Interviewer: A phenylalanine on a loop marks this site on the target, a TIGR03086 family protein from Actinomycetes.

The target sequence is: MTGVIDQIDRALDMTAAVVKGITDDGLAVPTPCPGWDVRTELNHLVGGMRIFAAELTRTDAGADHETDWLGGDPHAAFATAADLDRAAWHRPHVLGMTVHLGFGAVPGPMAALIHLTEVLVHGADLAIATSQEALLDEHACASLLTVMVGMDFDTFRRPGMFGPALSAPAGAPAHHQLLAFLGRTLPPH

The starting design, a 66-residue minibinder, is: MSSWEKFEKLDDEVKMFLFKYYLALLIIDVDNYKEDIKEVLDKAYELYKEGKTNEEIIEKLSKLIQ

Predicted starting complex, target first:
Amino acid sequence: MTGVIDQIDRALDMTAAVVKGITDDGLAVPTPCPGWDVRTELNHLVGGMRIFAAELTRTDAGADHETDWLGGDPHAAFATAADLDRAAWHRPHVLGMTVHLGFGAVPGPMAALIHLTEVLVHGADLAIATSQEALLDEHACASLLTVMVGMDFDTFRRPGMFGPALSAPAGAPAHHQLLAFLGRTLPPH
Amino acid sequence: MSSWEKFEKLDDEVKMFLFKYYLALLIIDVDNYKEDIKEVLDKAYELYKEGKTNEEIIEKLSKLIQ
């Protein structure tokens, strides 16, 4: 059975491959996340990686999610964040920590689930926006979908949030099923 | 009182509601997520201080985010 740290490693590797394929022209392309383009969603992902890494190491990220983390070199920004993030999750006893999020404190495994979800979901959004879906880890997406189905998000289904769970077409890939469950409207497969 | 201190006073059922909301905000609605989670957390703490039950708190929070 693959542990959550190994799952985060795989999600980081998958998303790094996607980010390498993003061109300057691709930064303005809309993603499946409503109202966001590639640059905006990538910046949010990088910010989350930096903030989680700082929390796990009990240091100060120096900024919040809304900061321009990408600057003039989005590839380097992602690579730096991924290195810090991977190192932080591999520290001894990390899953035994209490992790301070912006609203409160959660056990390490719950923080890891939040982070895994961010990396996989935003990575999938970026891959769709940049025509790199072949790089996505279908097993990881299917596994996360199983977890998400079990958590009961119905209370949060409203316009501007998850929205209604959408059906994926028969035979749709796992990343489509995951994103449709999270209310994304996806281009035809 | 800090957001962390307010959160710690809440029961686990209310904490789980806030956890799921935070996860939803991060992957769906990110422009104002810090303000949105703070608003819901502050309301949860207000209701806790008023002596509301977990069911009452969650019902009110559910309406607030709708």

What kind of evidence are we discussing?

Designer: Every structure and binding outcome here is a computational prediction, and none comes from an assay. Each trial makes one or more swaps in the binder and is compared with the parent sequence, the best design so far.

Interviewer: What does E8L do in helix 1?

Designer: Predicted binding is reduced, so the parent sequence stays. The glutamate only grazes target A105, and the variant cannot be placed reliably, so contacts do not explain the loss.

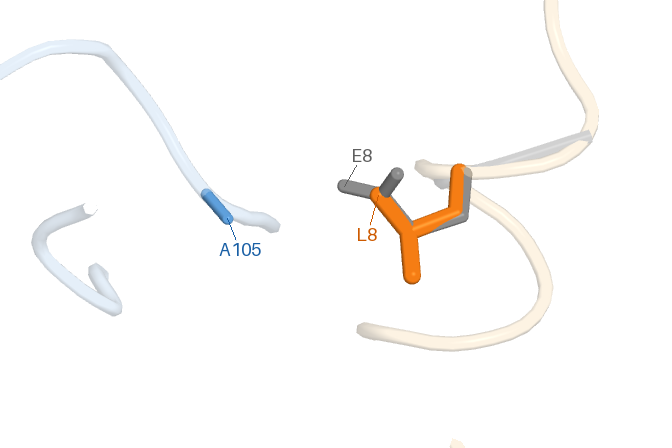
E8L, laid onto the earlier design's pose near target A105, with the old side chain gray, the new one orange and the target's residues blue. The close-ups each come from a single predicted structure, whose polar contacts are dashed; the text follows the consensus of the predictions, so the two can differ.

Interviewer: And D29G, in the loop after helix 2?

Designer: Predicted binding is greatly improved, and the swap is kept. The aspartate has no stable partner, whereas the glycine's backbone hydrogen-bonds to target W36. Binder N32 also gains a backbone bond to target E66, though binder D31 now lies near that like charge. Glycine's flexibility may let the loop settle against the target.

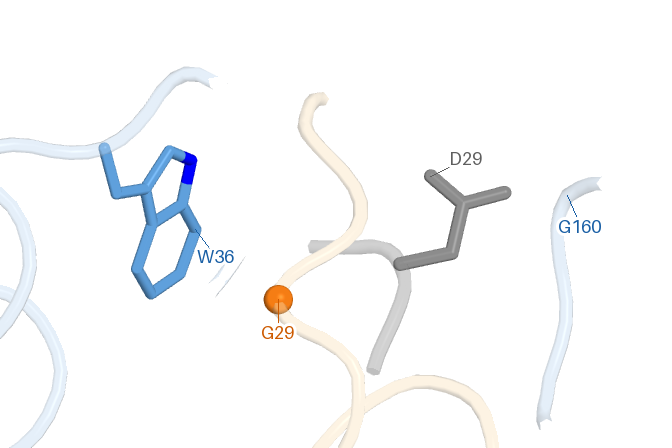
D29G, with target W36 and G160.

Interviewer: What about S62K in helix 4?

Designer: Predicted binding is essentially unchanged, so serine stays. The longer lysine rests against target T155, which serine only brushes, to no evident benefit.

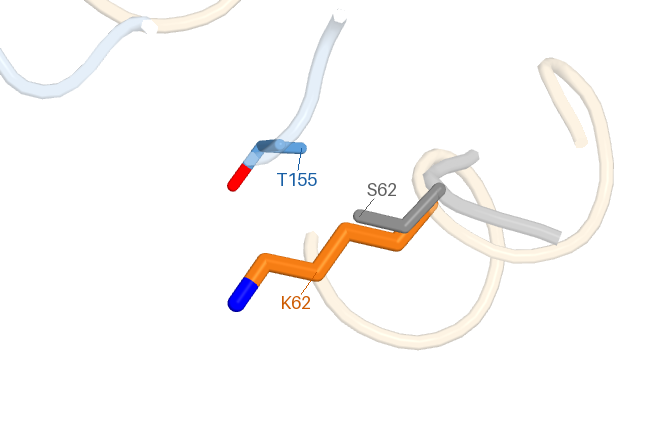
S62K, with target T155.

Interviewer: How does W4Y fare in helix 1?

Designer: The variant is expected to be a stronger binder and becomes the parent sequence. Tryptophan lies against target H100, G104 and A105. Tyrosine covers H100, G102, G104 and the loop phenylalanine, F103, and hydrogen-bonds to the G102 backbone. Binder S3 gains bonds to the same loop, suggesting that the smaller ring allows a closer fit.

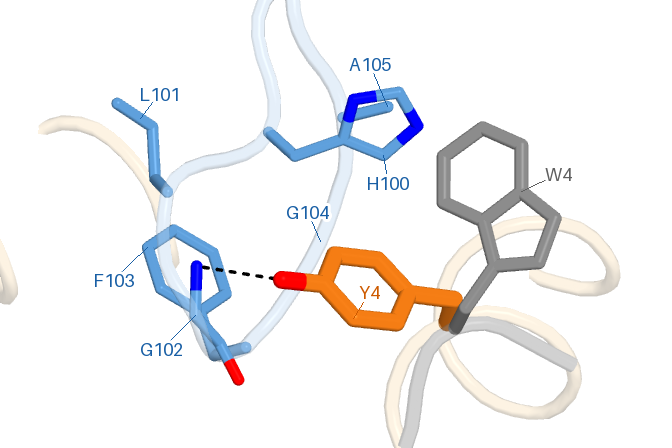
W4Y, with target H100 through A105.

Interviewer: And Y4H/I37Y?

Designer: Predicted binding is sharply reduced, and neither swap is kept. Histidine only skims the loop that tyrosine holds. In helix 3, binder Y37 still meets target F103, but binder L41 loses that contact and S3 loses its hydrogen bonds. Either swap could be responsible.

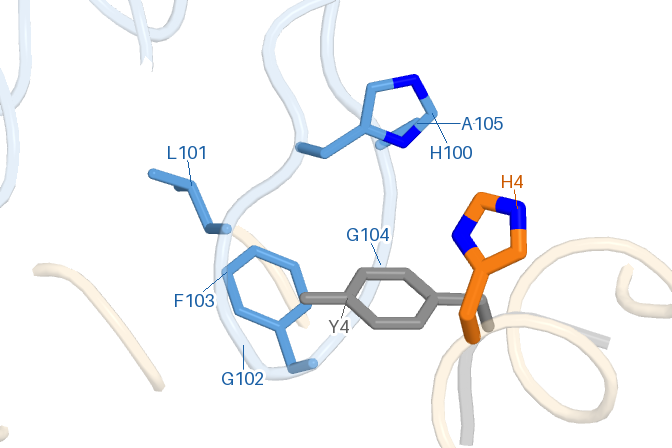
Y4H, with target H100 through A105.

Interviewer: What happens with K20Y in helix 2?

Designer: A much weaker binder is expected, so lysine stays. Tyrosine keeps contact with target M151 and F156 but lacks lysine's contact with F153 and its bonds to the M151 and D152 backbone. Binder S3 and Y4 lose hydrogen bonds too, so the bulky ring may shift the whole binder.

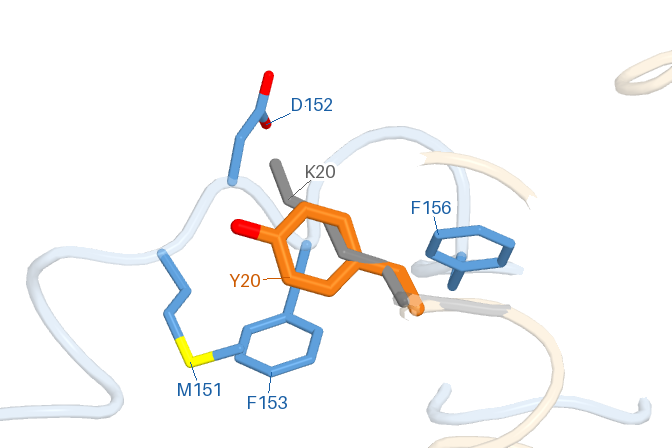
K20Y, with target M151, D152, F153 and F156.

Interviewer: And F17D/K20M, in the same helix?

Designer: The pair reduces predicted binding and is dropped. Binder position 17 trades aromatic contact with target T155 and F156 for a salt bridge to R158. Methionine keeps lysine's nonpolar contacts without its hydrogen bonds. The trial cannot separate these effects.

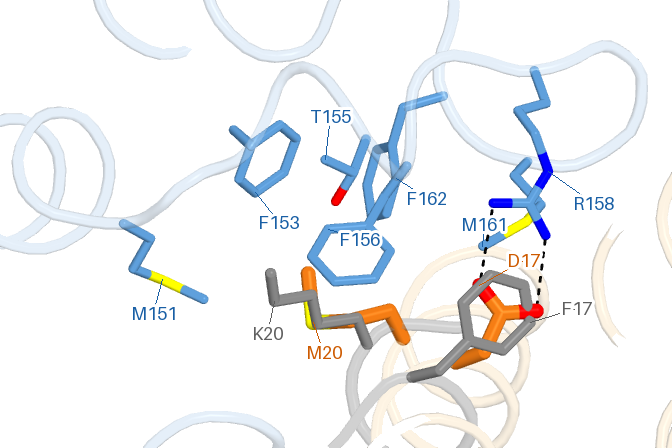
F17D/K20M, with target residues including M151, T155, F156 and R158.

Interviewer: What comes of F19T/I28A, also in helix 2?

Designer: Predicted binding is improved, and both swaps carry forward. Phenylalanine touches target M110, I114 and M151, while threonine touches V106 and M110. Alanine retains isoleucine's contacts with target M161 and F162. Binder Y21 and I27 gain hydrogen bonds to target R158 and E118, respectively, though binder K20 loses its bond to target D152. Less bulk may seat the helix better, but neither swap can take sole credit.

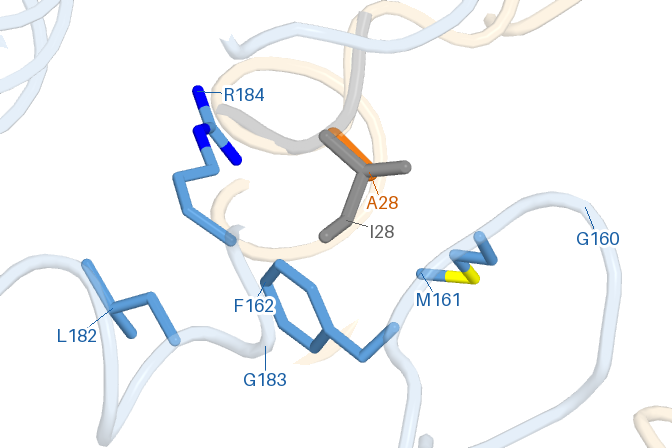
I28A, with target residues including M161, F162 and R184.

Interviewer: How about K38Q in helix 3?

Designer: It leaves predicted binding about level and is not adopted. Lysine scarcely reaches target G102 and glutamine finds no lasting partner, so the position seems peripheral.

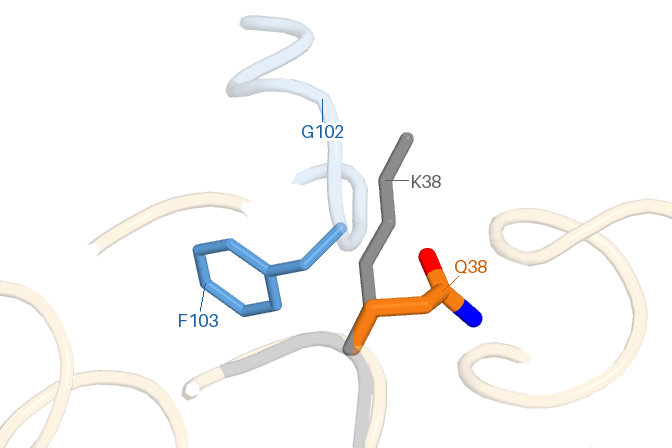
K38Q, with target G102 and F103.

Interviewer: And F7S in helix 1?

Designer: This variant is expected to be a weaker binder, so phenylalanine stays. Its ring lies across target F103, G104 and V106, a stretch that serine hardly reaches. Binder S3 and Y4 also lose hydrogen bonds, suggesting that the ring steadies its neighbours.

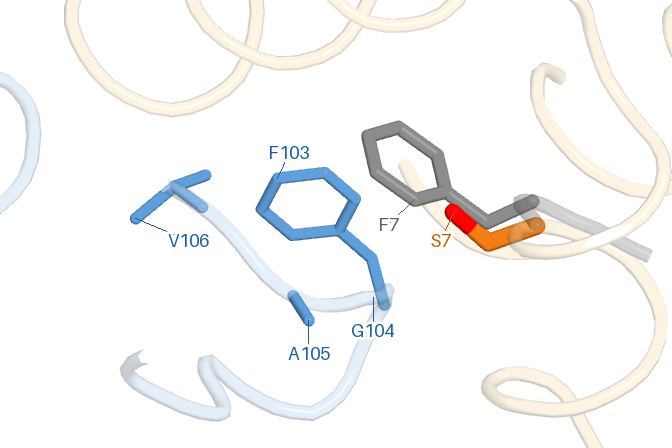
F7S, with target F103 through V106.

Interviewer: What does I37V do?

Designer: Predicted binding is much the same, and isoleucine remains. Valine is one carbon smaller but still reaches target F103, which apparently suffices.

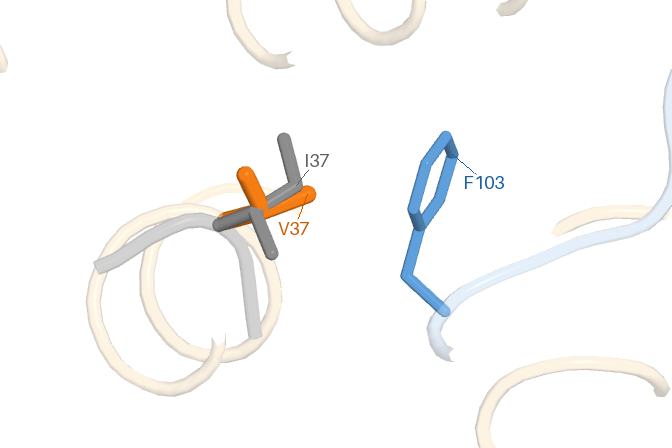
I37V, with target F103.

Interviewer: And L26H/I37W?

Designer: Predicted binding is greatly reduced, and both are discarded. In helix 2, leucine touches target E118 and makes a backbone hydrogen bond to target H122. Histidine touches target H44 and E118 but lacks that bond. Tryptophan still meets target F103. Polarity at binder position 26, bulk at 37, or both may be the cause.

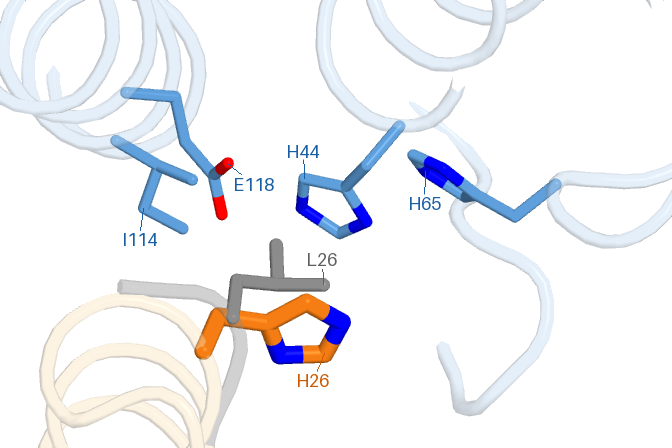
L26H, with target H44, H65, I114 and E118.

Interviewer: How does S3T/K20L compare?

Designer: A weaker binder is expected, so the parent sequence stands. Threonine in helix 1 touches target F103 without serine's bond to its backbone. Leucine meets target M151 and F156, just as lysine does. Binder Y4 and Y22 also lose hydrogen bonds to the F103 loop, which may matter, but neither swap is isolated.

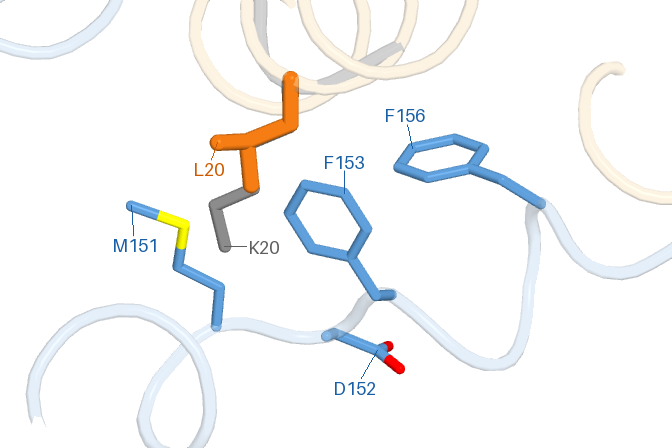
K20L, with target M151, D152, F153 and F156.

Interviewer: What about I37L?

Designer: Predicted binding is practically unchanged, and the swap is not kept. Leucine contacts target F103 as isoleucine does, so the exact branching seems unimportant.

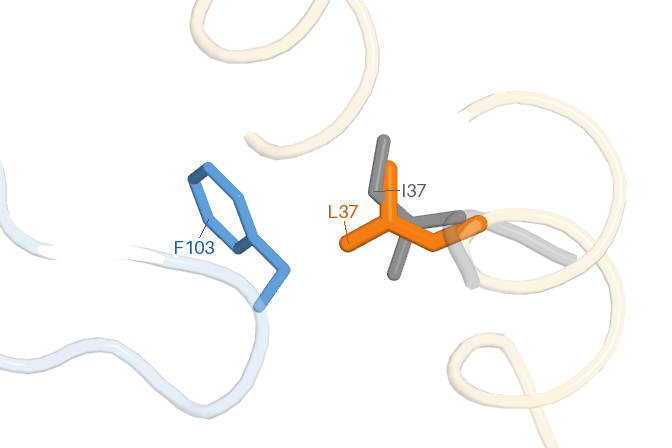
I37L, with target F103.

Interviewer: And D36I in helix 3?

Designer: Predicted binding holds roughly steady, and aspartate stays. Its salt bridge to target R158 disappears and isoleucine makes no stable contact, so that bridge probably contributes little.

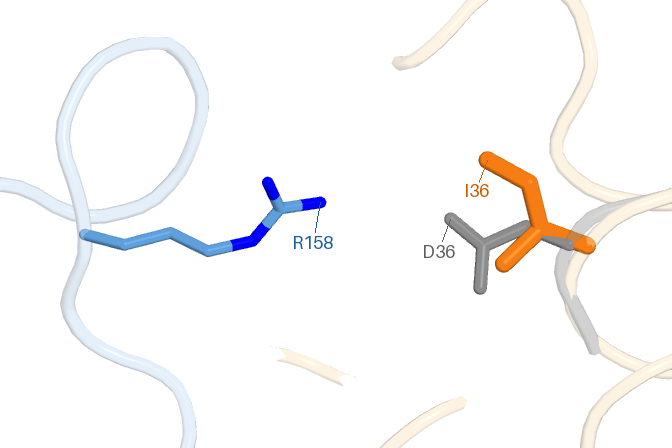
D36I, with target R158.

Interviewer: Which design ranks best overall?

Designer: The one carrying W4Y/F19T/I28A/D29G. It is expected to be a far stronger binder than the start, and its interface is modelled with confidence.

Its sequence is: MSSYEKFEKLDDEVKMFLTKYYLALLIAGVDNYKEDIKEVLDKAYELYKEGKTNEEIIEKLSKLIQ

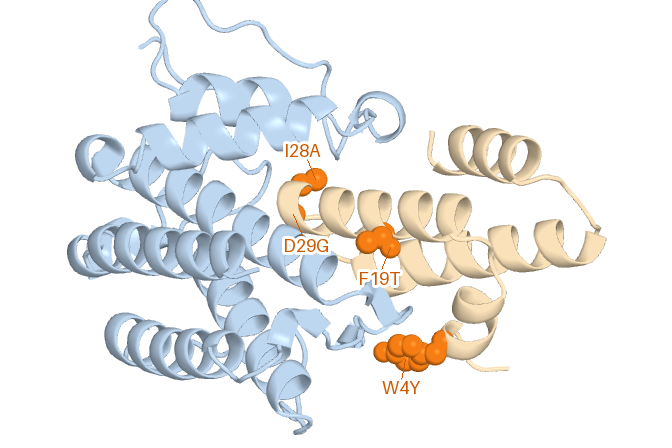
The final complex, with the target pale blue, the binder pale orange and the side chains that differ from the start as orange spheres.

Interviewer: So what does this target want from a binder?

Designer: The predictions favor a largely nonpolar helix 2 as the core. Binder F17, Y21, L23, A24, I27 and A28 cover the patch formed by target I114, F153, F156, M161 and F162. Smaller side chains at binder positions 19 and 28 are favored as a pair, and glycine at 29 gives the largest predicted gain.

Around target F103, they favor aromatic rings at binder positions 4 and 7, with tyrosine preferred to tryptophan at 4. Binder position 37 takes isoleucine, valine or leucine about equally. Lysine is the safest choice at 20, while the swaps tried at 36, 38 and 62 make little difference.

They disfavor tyrosine at 20, serine at 7 and leucine at 8. Histidine at 4 or 26, large rings at 37, aspartate at 17, threonine at 3, and methionine or leucine at 20 also call for caution, though each appears only in a paired swap.